Interviewer: How does a small protein grip a surface where aromatic rings lie among charged and polar groups? That is the problem at this site on a DUF600 family protein from Maribacter.

The target sequence is: MIPENIKDLIAKLKEKTKNNNAKWQTSSGENEFQIKLDAGKIVIDSFHNEYDNEWYVSFGIYNKEGNEVIRNTVEQSDISGDYELLLDFHETVQNSYLKTDETINKMIFEINGKDEVGEIDSPLPF

The starting binder, an 86-residue minibinder, is: GEHTIRVDVDGDDVSVYIYVDDDLKTVTLTLPGNIRVTVTVYPNRNYADVMVRSDDGSLYIRRVYVRDGKTLEVEVKDGIVEVKVE

Designer: The binder has to cover the rings while giving buried polar groups a partner. It lays its strands against the target's aromatic F47, Y51 and Y56, acidic E50 and E68, and basic R71. None of these binders has been made or assayed, so every structure and outcome is a prediction.

Interviewer: How does I61R alter the binder's interaction with the target?

Designer: The predicted interaction is greatly diminished. I61, in the binder's sixth strand, rests against the target's F47, Y56 and T73, and its backbone hydrogen-bonds to T73. With arginine, no reliable complex emerges. A long, charged side chain probably fits badly among those rings.

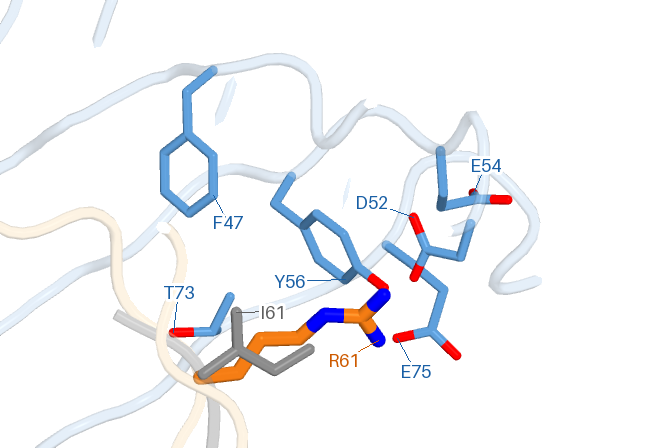
I61R overlaid on the earlier pose, with the old side chain gray, the new one orange, and target residues including F47, Y56 and T73 blue. These views use one predicted model apiece and draw its polar contacts as dashes; some don't hold up in repeat predictions, and the text doesn't count them.

Interviewer: If the binder carried M51L, would binding get stronger?

Designer: No, it is predicted to weaken. M51, in the fifth strand, lies against the target's N49 and Y56, whereas leucine only grazes D52 and Y56. The shorter, branched chain seems to fit less well in this setting, despite a new salt bridge from binder R45 to target E50.

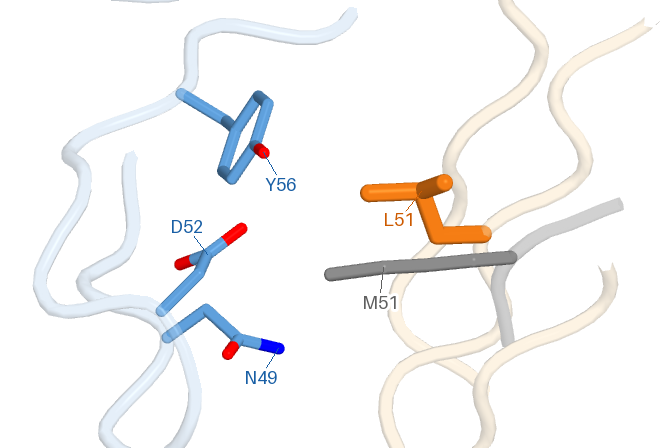
M51L with target N49, D52 and Y56.

Interviewer: Does Y60F improve or worsen binding?

Designer: It worsens predicted binding. Y60, in the sixth strand, hydrogen-bonds to the target's E68 and leans on E68 and R71. Phenylalanine lacks the hydroxyl and keeps no lasting contact, suggesting that the bond holds the ring in place. Binder Y42 gains a bond to the target's H48 backbone, but I61 loses its bond to T73, and M51 leaves N49.

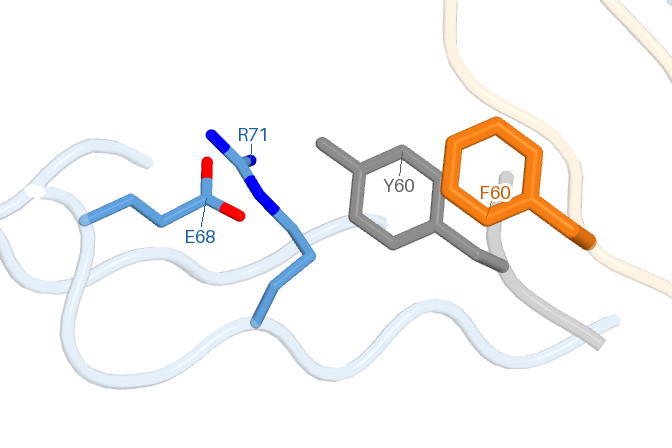
Y60F with target E68 and R71.

Interviewer: With I61Q, does the binder become less sticky?

Designer: Yes, far less sticky in the prediction. Isoleucine's contacts with target F47, Y56 and T73 give way to an uncertain placement of the whole binder. Glutamine is neutral, so charge alone is unlikely to explain the arginine result. Both side chains are long and polar.

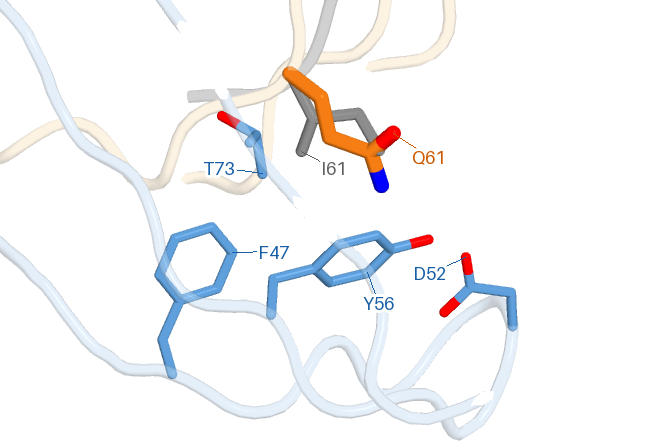
I61Q overlaid on the earlier pose, with target F47, Y56 and T73.

Interviewer: What do Y42P and Y60K together do to the interaction?

Designer: They sharply diminish it in the prediction, leaving no dependable arrangement. Y42, in the fourth strand, touches target E50 and bonds to its backbone, while Y60 engages E68 and R71. Proline can disrupt a strand and lysine removes the ring at 60, but their effects cannot be separated here.

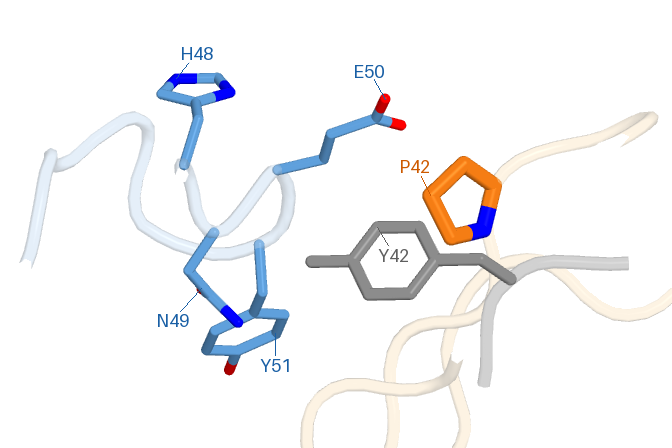
Y42P with target H48, N49, E50 and Y51.

Interviewer: Would R62Y strengthen binding?

Designer: No, binding is expected to weaken greatly. R62, in the sixth strand, forms a salt bridge with target E68 and lies against R71 despite their like charges. Tyrosine yields no credible complex. Losing the salt bridge plausibly costs more than relieving that repulsion gains.

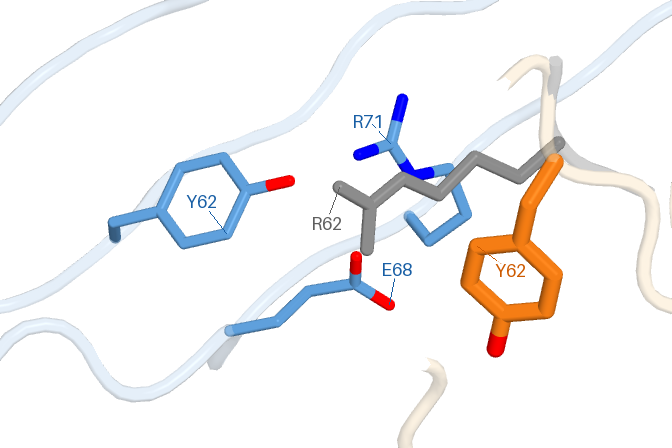
R62Y overlaid on the earlier pose, with the target's Y62, E68 and R71.

Interviewer: Is I61G better or worse for binding?

Designer: Better, by prediction, and this design becomes the running best. Glycine gives up isoleucine's side-chain contacts, but its backbone keeps the bond to target T73 and adds one to S58. Binder T40 now bonds to N49, R45 pairs with E50, and M51 shifts from N49 to F47, although Y65 lets go of E32 and D45.

I infer that room is scarce at 61. Isoleucine is accommodated and longer polar chains are not, while glycine lets the backbone settle closer.

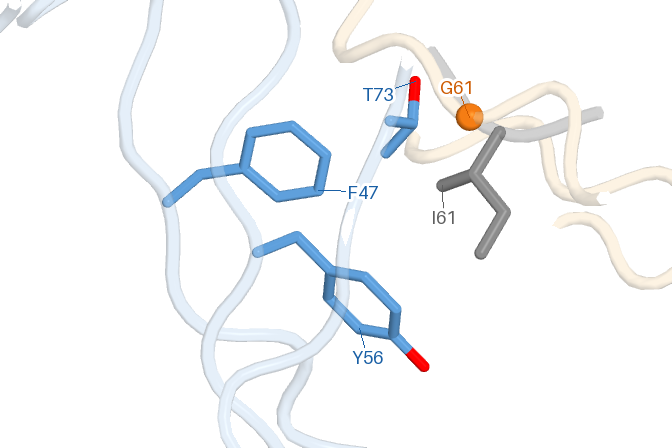
I61G with target F47, Y56 and T73.

Interviewer: With glycine in place, does M51L make the binder less sticky?

Designer: No, it is predicted to be about equally sticky. Methionine now touches target F47 and Y56, and leucine retains Y56. The earlier penalty is gone, perhaps because leucine now sits properly against that ring. The running best keeps methionine.

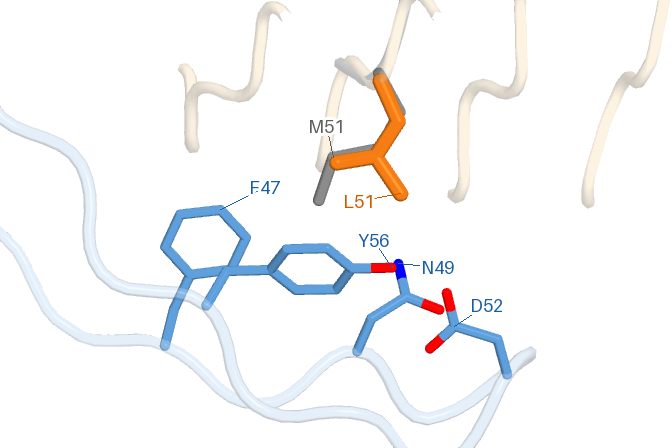
M51L with target F47, N49, D52 and Y56.

Interviewer: How do T40Q and R45K alter the interaction?

Designer: They leave the predicted interaction essentially unaltered. In the fourth strand, glutamine trades T40's hydrogen bond to target N49 for contact with Y51. Lysine drops the salt bridge from the binder's loop to E50, while binder Y65 regains E32 and D45. Gains and losses may cancel, and neither mutation is kept.

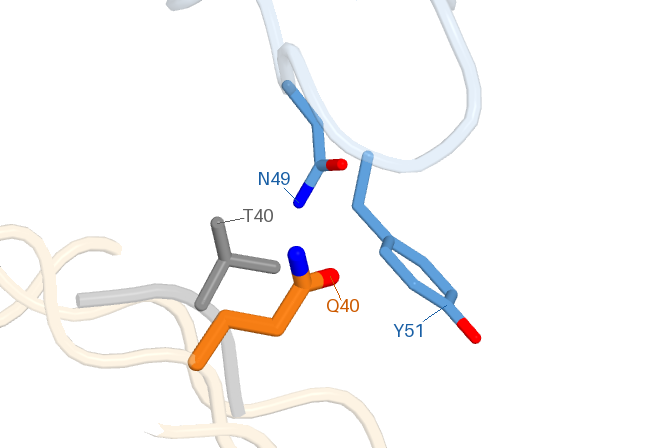
T40Q with target N49 and Y51.

Interviewer: If the binder carried Y60N and R62Q, would it bind more strongly?

Designer: No, it is predicted to bind far more weakly, with no trustworthy placement. Both original residues engage target E68 and R71. The replacements can hydrogen-bond, but supply neither a ring nor a positive charge. Either loss could be responsible, or both.

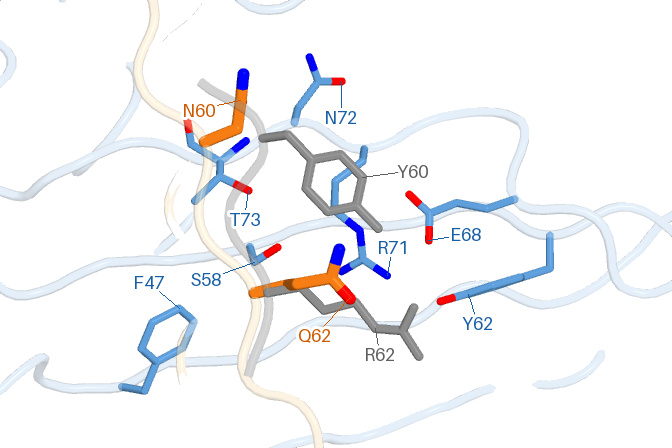
Y60N and R62Q overlaid on the earlier pose, with target residues including E68 and R71.

Interviewer: Does R63M help or hurt?

Designer: It hurts predicted binding badly. R63, in the sixth strand, lies against target F47 and hydrogen-bonds to the backbone of H48. With methionine, the binder finds no convincing position. Methionine offers a similar nonpolar stem, so the guanidinium tip, which can donate hydrogen bonds and attract an aromatic ring, probably matters.

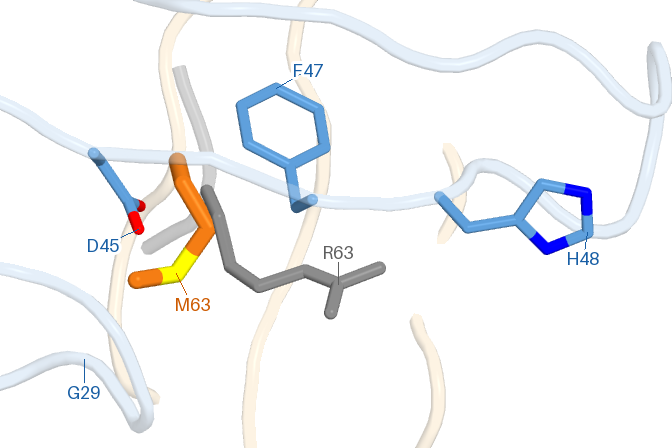
R63M overlaid on the earlier pose, with target G29, D45, F47 and H48.

Interviewer: Do L59A and I80K make the binder less sticky?

Designer: Yes, less sticky as modelled. L59, in the sixth strand, covers target Y56 and T73, and alanine no longer holds either. Position 80, in the eighth strand, has no persistent target contact before or after. Binder R53 gains a bond to Y56, while T40 loses its bond to N49. The lost leucine contact is a plausible cause, but I80K could affect the fold.

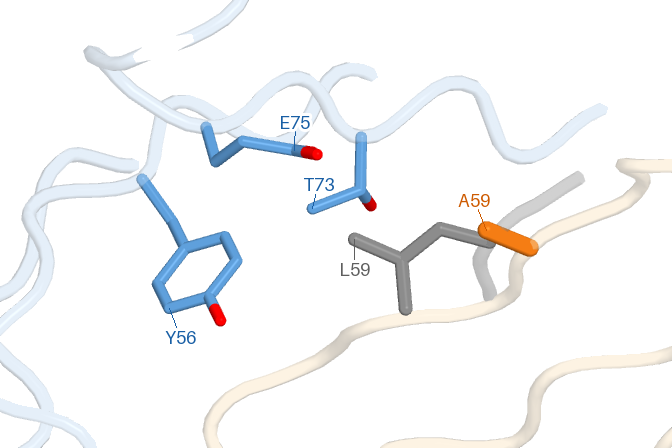
L59A with target Y56, T73 and E75.

Interviewer: What happens to the interaction with T40W and G61Q?

Designer: It is predicted to diminish greatly, and no reliable complex forms. T40 bonds to target N49, and the G61 backbone to S58 and T73. Glutamine at 61 is already unfavorable in the starting binder, which fits crowding there. Tryptophan's share is unknown.

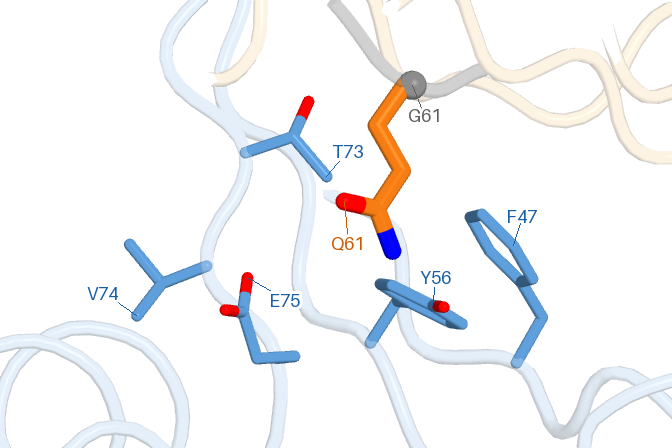
G61Q overlaid on the earlier pose, with target residues including F47, Y56 and T73.

Interviewer: Would M51Y with R62Y give stronger binding?

Designer: No, much weaker binding is predicted, with the binder's position unresolved. A rigid ring replaces the flexible methionine beside target F47 and Y56, and the charge that pairs with E68 disappears. Since R62Y alone is so damaging in the starting binder, this says little about tyrosine at 51.

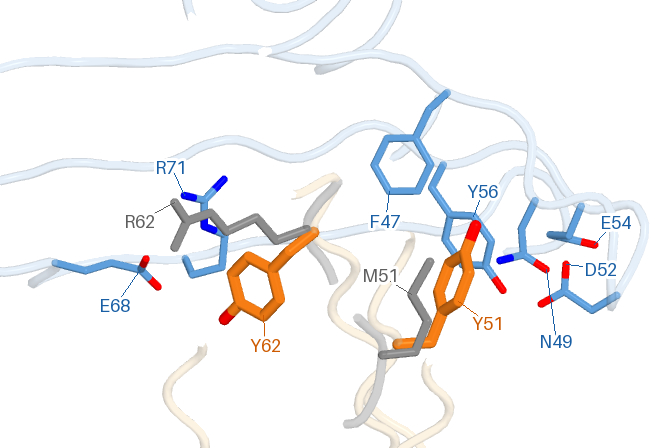
M51Y and R62Y overlaid on the earlier pose, with target residues including F47, Y56, E68 and R71.

Interviewer: Do T38Q and R63Y improve or worsen binding?

Designer: They worsen it greatly in the prediction, giving no settled complex. T38, in the fourth strand, touches target Y51, while R63 engages F47 and the H48 backbone. The result agrees with a need for arginine at 63, though T38Q may contribute.

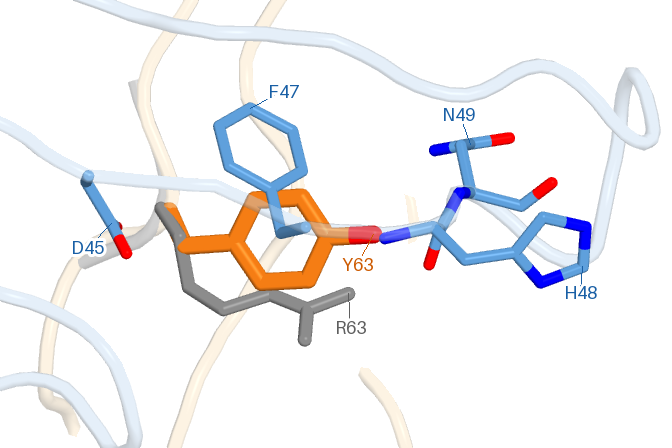
R63Y overlaid on the earlier pose, with target D45, F47, H48 and N49.

Interviewer: With T26V and M51L, does the binder lose stickiness?

Designer: No, it is predicted to become stickier, and both mutations enter the running best. Position 26, in the third strand, touches target Y51 before and after, while leucine at 51 keeps Y56 and gives up F47. M51L alone is neutral on this background, which points to T26V or to the pairing. The contacts show no obvious gain, but swapping threonine's hydroxyl for a methyl may suit the tyrosine ring.

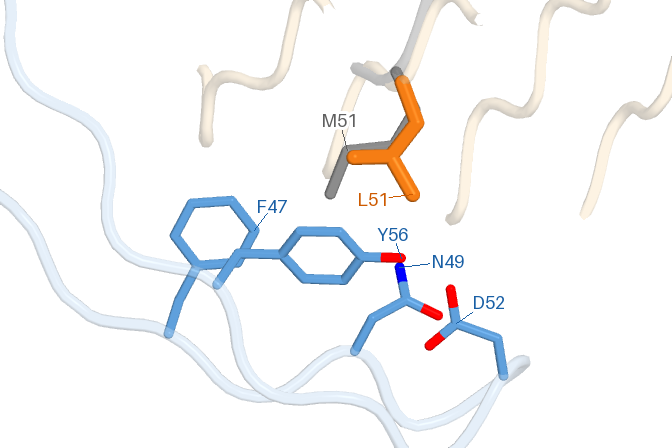
M51L with target F47, N49, D52 and Y56.

Interviewer: How does Y65H change the interaction?

Designer: The predicted interaction is about the same. Y65, in the sixth strand, rests on S28 and G29 in a target loop, and the smaller histidine keeps only S28. The G29 contact seems to add little. The running best retains tyrosine.

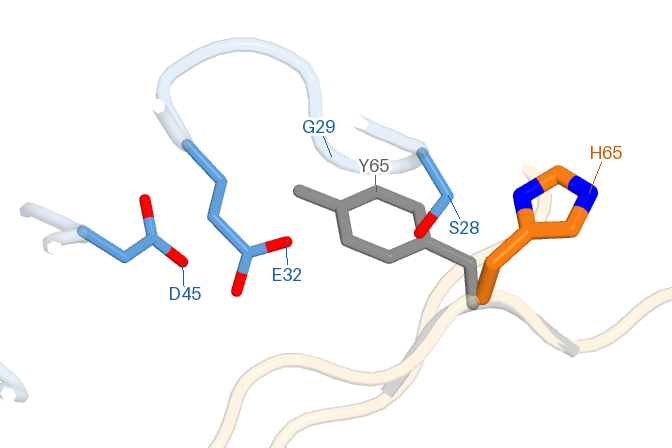
Y65H with target S28, G29, E32 and D45.

Interviewer: If the binder carried T38V, would binding get stronger?

Designer: No, predicted binding stays about the same, so threonine remains. The two side chains have similar shapes, and both touch target Y51. Replacing a hydroxyl with a methyl beside that ring evidently brings no automatic benefit.

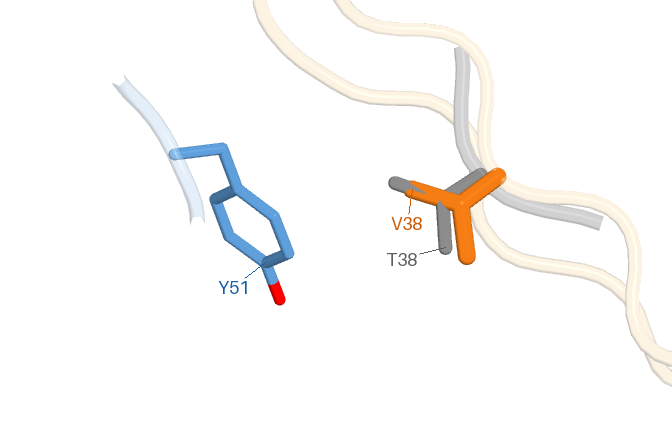
T38V with target Y51.

Interviewer: Which design is best overall?

Designer: The one carrying T26V, M51L and I61G. Its predicted binding is far better than the starting binder's, and its interface is modelled with confidence.

Its sequence is: GEHTIRVDVDGDDVSVYIYVDDDLKVVTLTLPGNIRVTVTVYPNRNYADVLVRSDDGSLYGRRVYVRDGKTLEVEVKDGIVEVKVE

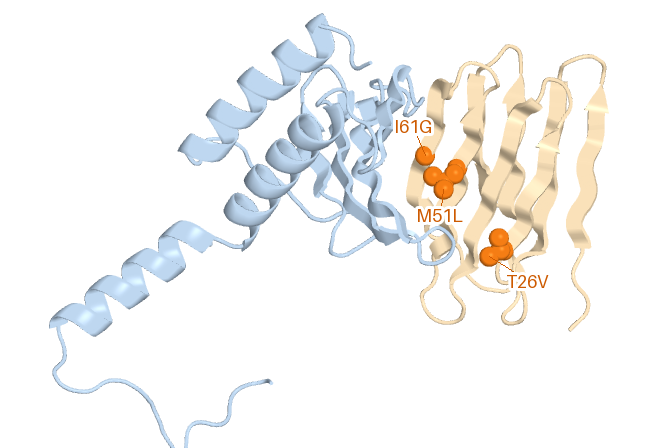
The final complex, with the target pale blue, the binder pale orange, and side chains that differ from the start as orange spheres.

Interviewer: What does this target want from a binder?

Designer: The predictions favor an interface built around the binder's sixth strand. Glycine at 61 lets the backbone bond to the target's S58 and T73. Tyrosine at 60 and arginine at 62 give target E68 a hydrogen bond and a salt bridge, and arginine at 63 meets F47 and the H48 backbone.

Around that core, they favor nonpolar cover for the target's rings: leucine at 59 and leucine or methionine at 51 against Y56, and probably valine at 26 against Y51. Binder Y42 and R45 also engage E50, D49 bonds to N49, and R53 pairs with E75, though none is examined alone. Positions 38 and 65 tolerate conservative changes.

The predictions argue against long polar side chains at 61, removing the hydroxyl at 60, and replacing the arginines at 62 or 63 with uncharged residues.